# Editing a minibinder against a VbhA domain protein

The target is an antitoxin VbhA domain-containing protein from Actinomycetes.

Target sequence: MYTFGYTLGMLIETLSVREARAQLSEALARFRRGDRRPVRVGSHRKTEAVLVPIGVFEELTAERARSLADADASLRAEGQTGSAPADAIMQSWSRGELSTAQMRDQIRALHNVA

Starting binder: DESTEFEIILLRLFKRIGRNSSHVEELFKLFLDEEINEFRASAKSEDGLTDEIRLIYVLMNQFLQDDDE

The two are predicted to dock like this:
């Protein structure tokens, strides 16, 4: 029963910047072969960023864009129209530029408290 | 009553998202009591309430993406 090759694969979870740079071509080749797993970059103890295939990114942002379009259509059917500043914030969210928490905080910051 | 009208609209929108989910009304009550009541107490404009309903709709839609219905 061989487990050491399996263990070696488990040890490569987060790459340093230097390691990511050295392995970039291989990572892209893996993506072209259909591997969707992120390449994780950061320190050995903490992932700070990920490299993903473009298709994965497009899937994530398309879901956000569809959700936002659905909300807009539903509110328009109820006779409601959101504000332009809120539109801008939610569009940024749909493009992946804001986290969901950031979007929520920014929308709520638009409307003053008493 | 503006608050009641917004609650009716929001509930109608939530039911549209999760039509056959037994959890929709329970989740709506939890969302409404914590998220909208906090916002409603602070909001001073009709645009603020509409923006909040849109926000909550989007958040709920994301939460229910894996609807098993």
């Amino acid at each position: 029963m061989y487990t050491f090759g399996y263990t070696l694969g488990m040890l490569i979870e987060t790459l340093s910047v230097r390691e990511a740079r050295a392995q970039l071509s291989e990572a892209l080749a893996r993506f072209r072969r259909g591997d969707r797993r992120p390449v994780r970059v950061g320190s050995h103890r903490k992932t700070e960023a990920v490299l993903v295939p473009i298709g994965v990114f497009e899937e994530l942002t398309a879901e956000r864009a569809r959700s936002l379009a659905d909300a807009d259509a539903s509110l328009r059917a109820e006779g409601q129209t959101g504000s332009a500043p809120a539109d801008a914030i939610m569009q940024s969210w749909s493009r992946g530029e804001l986290s969901t928490a950031q979007m929520r905080d920014q929308i709520r910051a638009l409307h003053n408290v008493a | 009553d503006e608050s009641t009208e917004f609650e009716i609209i929001l509930l109608r929108l939530f039911k549209r998202i999760g039509r056959n989910s037994s959890h929709v009304e329970e989740l709506f009550k939890l969302f409404l009591d914590e998220e909208i009541n906090e916002f409603r107490a602070s909001a001073k404009s009709e645009d603020g309430l509409t923006d909040e309903i849109r926000l909550i709709y989007v958040l709920m839609n994301q939460f229910l993406q894996d609807d098993d219905e």

Nothing here was measured experimentally; all structures and binding effects are computational predictions.

## Along the binder's fourth helix

Predicted affinity after the first trial, G48Y/N61G/Q62L, was reduced, and the starting design remained the current lead. In binder helix 4, G48 had grazed target H111, N61 had hydrogen-bonded to target S67, and Q62 had rested against target W93. The variant could not be placed reliably on the target, so its contacts were unknown. Glycine may have loosened the helix.

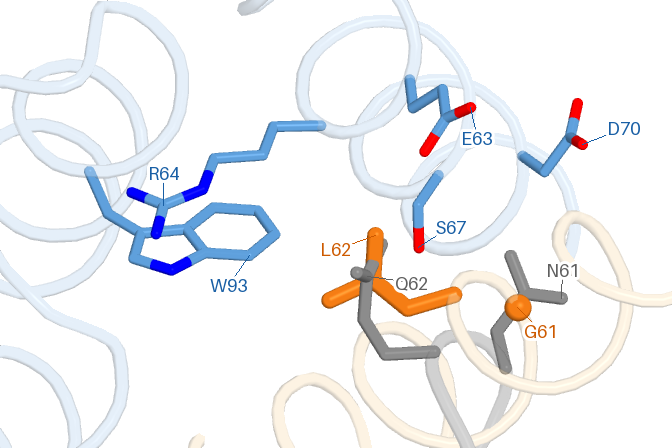
Q62L and N61G near target S67 and W93, with old side chains in gray, new ones in orange and target residues in blue. The close-ups each come from a single predicted structure, whose polar contacts are dashed; the text counts only contacts that most of the models share.

Under D51P/E52D/V58T, the modelled interface became weaker, again with an uncertain pose. In helix 4, D51 had hydrogen-bonded to target S83 and H111, E52 had paired with target R108, and V58 had touched target L68 and W93. Proline cannot reproduce those hydrogen bonds, aspartate has a shorter reach, and threonine adds polarity to a hydrophobic contact. Any of these could have contributed.

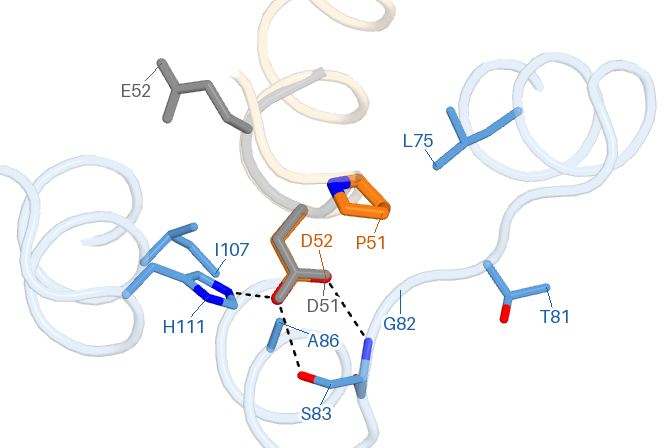
D51P and E52D near target S83, A86, I107 and H111.

## Around binder positions 51 to 58

When R16H/R54I was introduced, predicted binding declined and no dependable complex emerged. R16, in helix 1, had engaged target S74 and E78. R54, in helix 4, had formed salt bridges with target D72 and D87 while lying against L75 and M90. Isoleucine offered those acids no counter-charge.

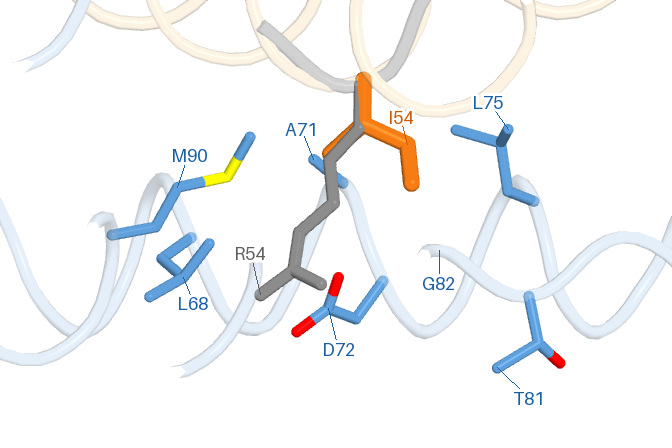
R54I among target D72, L75 and M90.

Computed affinity after R54Y/V58S was also reduced, with the binder's placement unresolved. Tyrosine removed the charge at binder position 54, and serine gave up the nonpolar surface that V58 had presented to target L68 and W93.

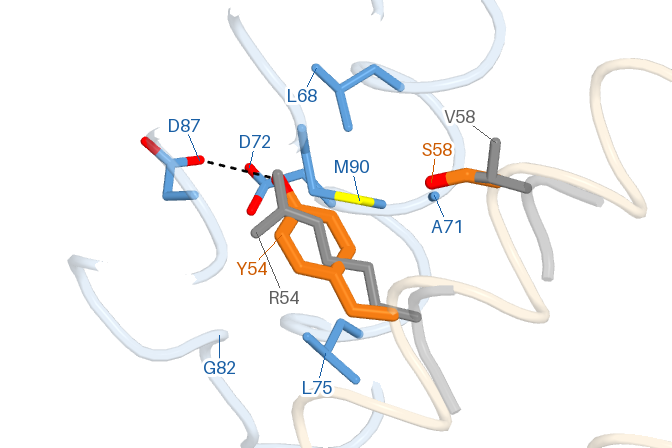
R54Y and V58S near target L68, D72, D87 and M90.

Under F39L/R54V/L55V, the interface was predicted to weaken. F39, in helix 3, had leaned on target R108, and L55, in helix 4, had nestled among target M90, M103, R104 and I107. With no trustworthy pose, a lost charge at position 54 and a shorter side chain at 55 were only plausible causes.

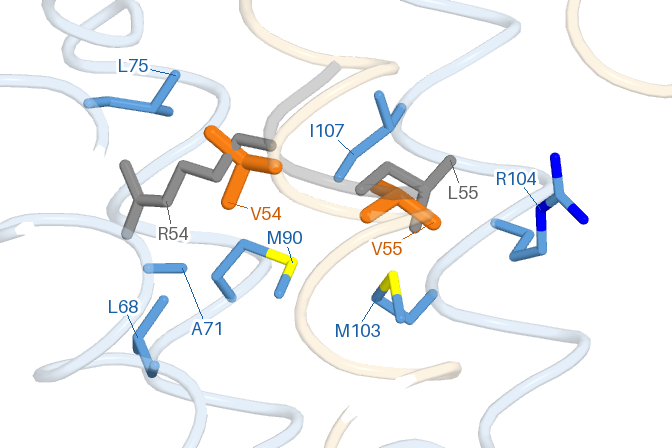
R54V and L55V facing target L75, M90, M103 and I107.

With I9V/D51S/E52Q, modelled binding declined and the docking was uncertain. I9, in helix 1, had touched target E78. Serine and glutamine stayed polar but lacked negative charge, which may have disturbed D51's hydrogen bonds to target S83 and H111 and ruled out a salt bridge to target R108.

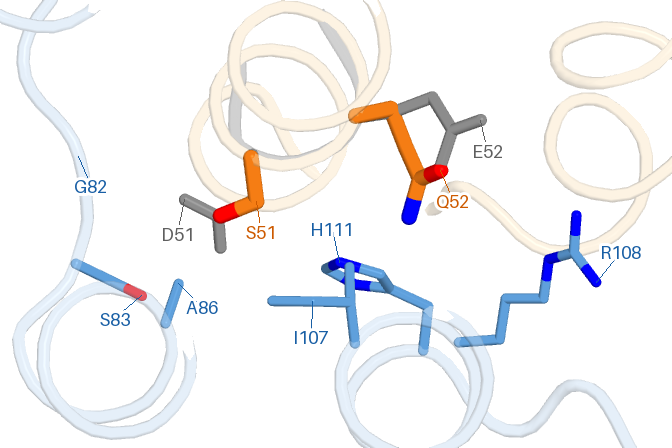
D51S and E52Q near target S83, R108 and H111.

Expected affinity after F6L/R54N was reduced, and the pose stayed unsettled. F6, in helix 1, had made no lasting target contact, so suspicion fell on the short, neutral asparagine facing target D72 and D87. An effect of F6L on the binder's fold could not be excluded.

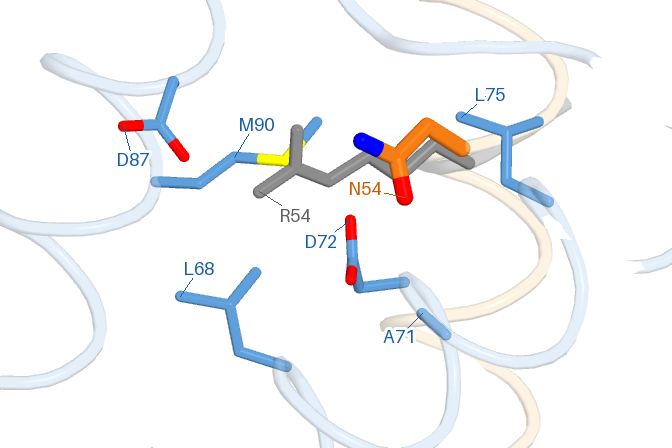
R54N near target D72, L75 and D87.

## Facing the target's C-terminal stretch

Under G48K/L59Y, the computed interface became weaker. Both helix 4 residues had been marginal, G48 beside target H111 and L59 beside target T100 and M103. Larger side chains may have crowded these spots, but there was no reliable structure to check.

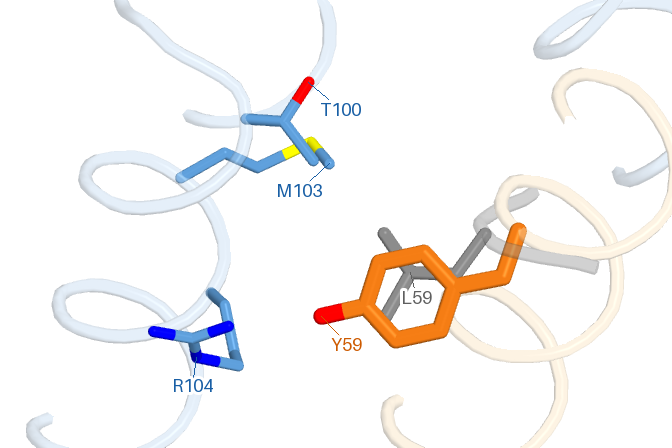
L59Y beside target T100, M103 and R104.

When E52F/N61L was introduced, predicted binding improved, and this design became the current lead. Binder position 52 traded its salt bridge with target R108 for contact with I107, R108, H111 and V113, a patch whose nonpolar surfaces plausibly suited an aromatic ring. L61 rested on target S67 where asparagine had hydrogen-bonded. Elsewhere, binder D47 gained contact with target S83, while R16 lost its hydrogen bond to target S74 and L55 its contact with target M90. Neither edit was tested alone.

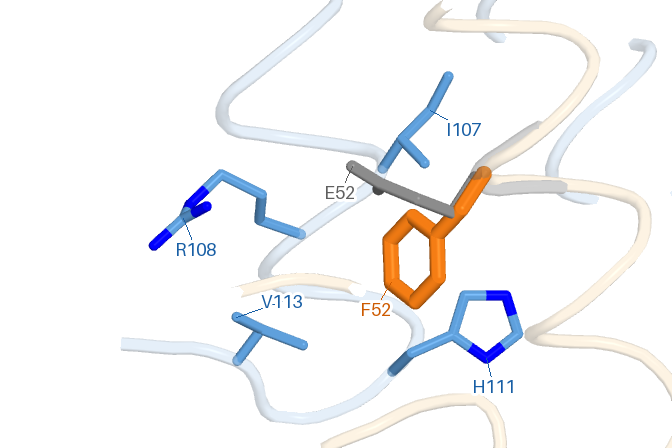
E52F against target I107, R108, H111 and V113.

## Opposite the target's D70 to E78 face

Modelled affinity after R12V/G48R/I53V was reduced relative to the new lead, and the complex was poorly defined. R12, in helix 1, had formed a salt bridge with target E78, which valine cannot do. In helix 4, the edits shortened a side chain touching target L75 and put a bulky one near target H111.

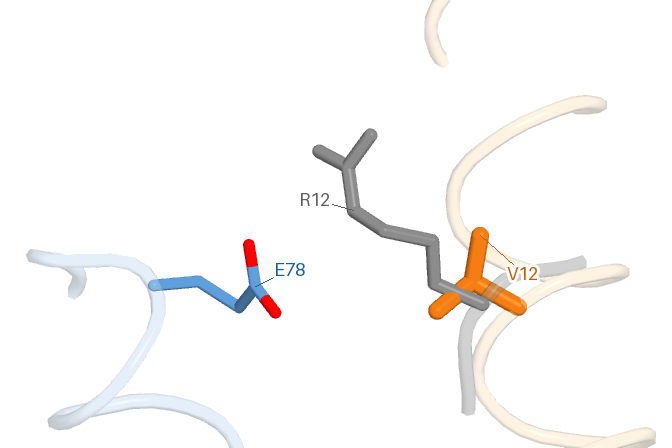
R12V opposite target E78.

Under F28Y/F39L/R54K, the predicted interface became much stronger, and the edits were carried forward as the current lead. Like arginine, K54 paired with target D72 and D87 and lay against L75 and M90, consistent with a need for a long, positive side chain. Position 28, in helix 2, made no lasting target contact before or after, and L39 only skimmed target R108 and V113, where phenylalanine had sat against R108. Contact with target M90 was regained by binder L55 and lost by V58. These modest shifts did not explain so large a gain.

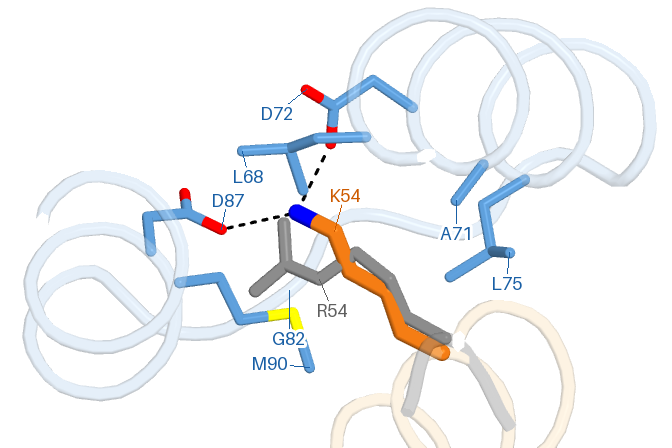
R54K among target D72, L75, D87 and M90.

When R16K/Y57L entered the current lead, computed binding declined. R16 had been hydrogen-bonding to target S74, whereas lysine found no stable partner. Y57, in helix 4, had lain across target D70, A71 and S74, hydrogen-bonding to D70 and S74. Leucine touched A71 and L75 but had no hydroxyl. The lost polar contacts probably outweighed gains elsewhere, such as binder V58 reaching target L68.

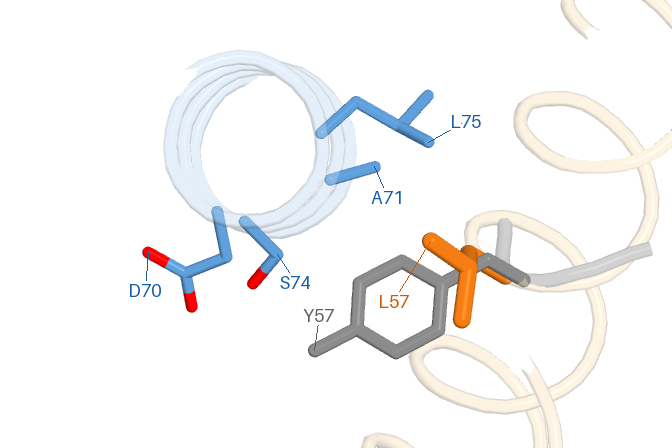
Y57L beside target D70, A71, S74 and L75.

## The rim of the interface

Predicted affinity after G48S/T50A was improved, making this the current lead. In helix 4, S48 settled against target H111, which glycine had only brushed. A50 kept contact with target Q80 but gave up threonine's hydrogen bond to it and its contacts with T81 and G82. Binder Q65 gained a hydrogen bond to target S67 and left E63. Both new residues favor helices more than the old ones, which may have helped, and serine perhaps fitted where tyrosine, lysine and arginine were too large.

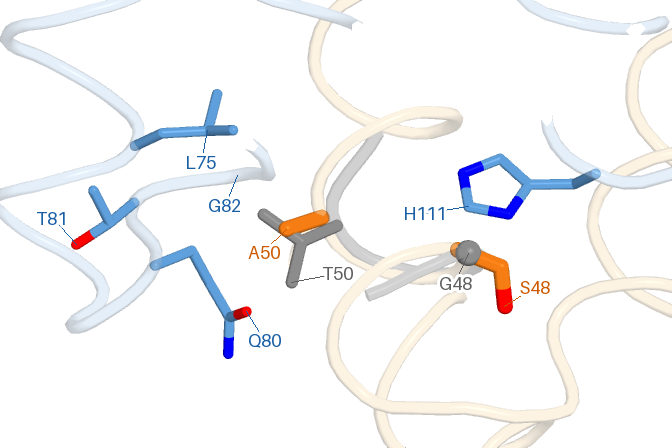
T50A and G48S near target Q80, T81, G82 and H111.

Under L13Q/E26K, the modelled interface became weaker, so the lead was kept. In helix 1, Q13 hydrogen-bonded to target S74 instead of resting on it, while binder R16 lost its own bond to S74 and paired with target D70. Binder I9 and A50 both lost contact with target Q80. Position 26, in helix 2, had no persistent target contact in either form. The new polar contacts apparently did not repay the losses.

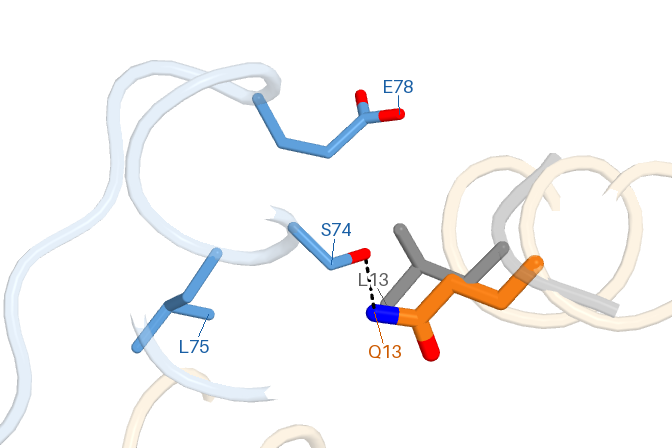
L13Q near target S74, L75 and E78.

With D47Y/L49A, predicted binding declined. In helix 4, Y47 touched target S83 as aspartate had, while A49 lost leucine's faint contact with target Q80. The binder's R16 hydrogen bond to target S74 and A50 contact with Q80 also disappeared, hinting at a small shift in seating.

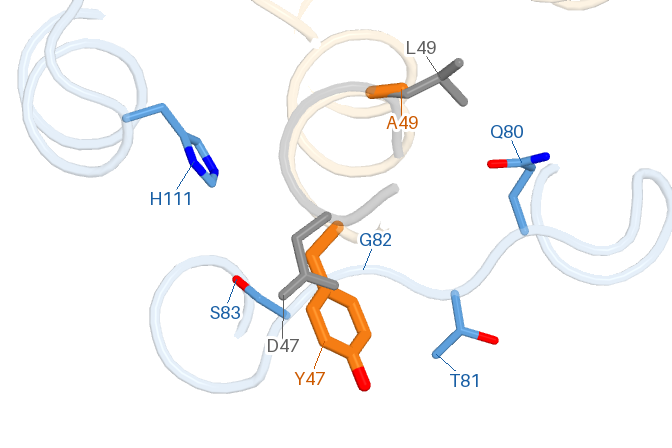
D47Y and L49A by the target's Q80 to S83 loop and H111.

Computed affinity after F52M/L59P was greatly reduced, and the edits were discarded. F52 had covered target I107, H111 and V113, whereas methionine reached only H111. P59 lost leucine's slight contact with target T100 and, more seriously, probably distorted helix 4. Binder K54 lost contact with target M90 and Y57 with target D70, though other nonpolar contacts appeared. The two edits' effects could not be separated.

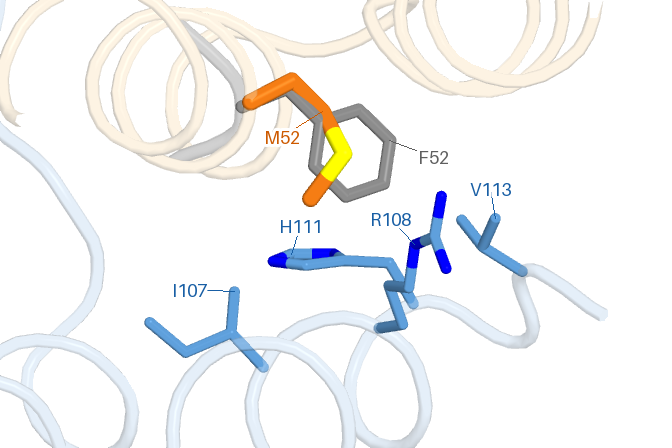
F52M near target I107, R108, H111 and V113.

## The whole interface

The best design carried F28Y/F39L/G48S/T50A/E52F/R54K/N61L. It was predicted to bind far better than the start, with a confidently modelled interface.

Final binder: DESTEFEIILLRLFKRIGRNSSHVEELYKLFLDEEINELRASAKSEDSLADFIKLIYVLMLQFLQDDDE

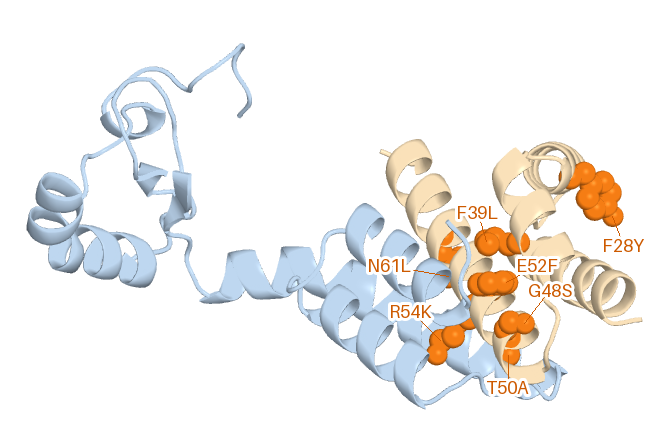
The final complex, with the target in pale blue, the binder in pale orange and changed side chains as orange spheres.

The predictions favored an interface carried by binder helix 4, although edits always came in groups, so each preference is an inference. Position 54 suited a long, positive side chain, lysine in the best design, paired with target D72 and lying against L75 and M90. Position 52 suited an aromatic ring over target I107, H111 and V113. D51 supplied hydrogen bonds to target S83 and H111, and Y57 to target D70 and S74. Nonpolar L55 faced target M103 and I107, and V58 faced W93. Small residues suited positions 48 and 50, and leucine was accommodated at 61.

Outside that helix, the models favored keeping binder R12 and R16 opposite target E78 and S74, with nonpolar L13 between them, while binder E35 and E38 paired with target R108. The predictions disfavored designs with a neutral residue at 54, a bulky one at 48, a polar one at 58, replacements for D51 or Y57, or proline within helix 4.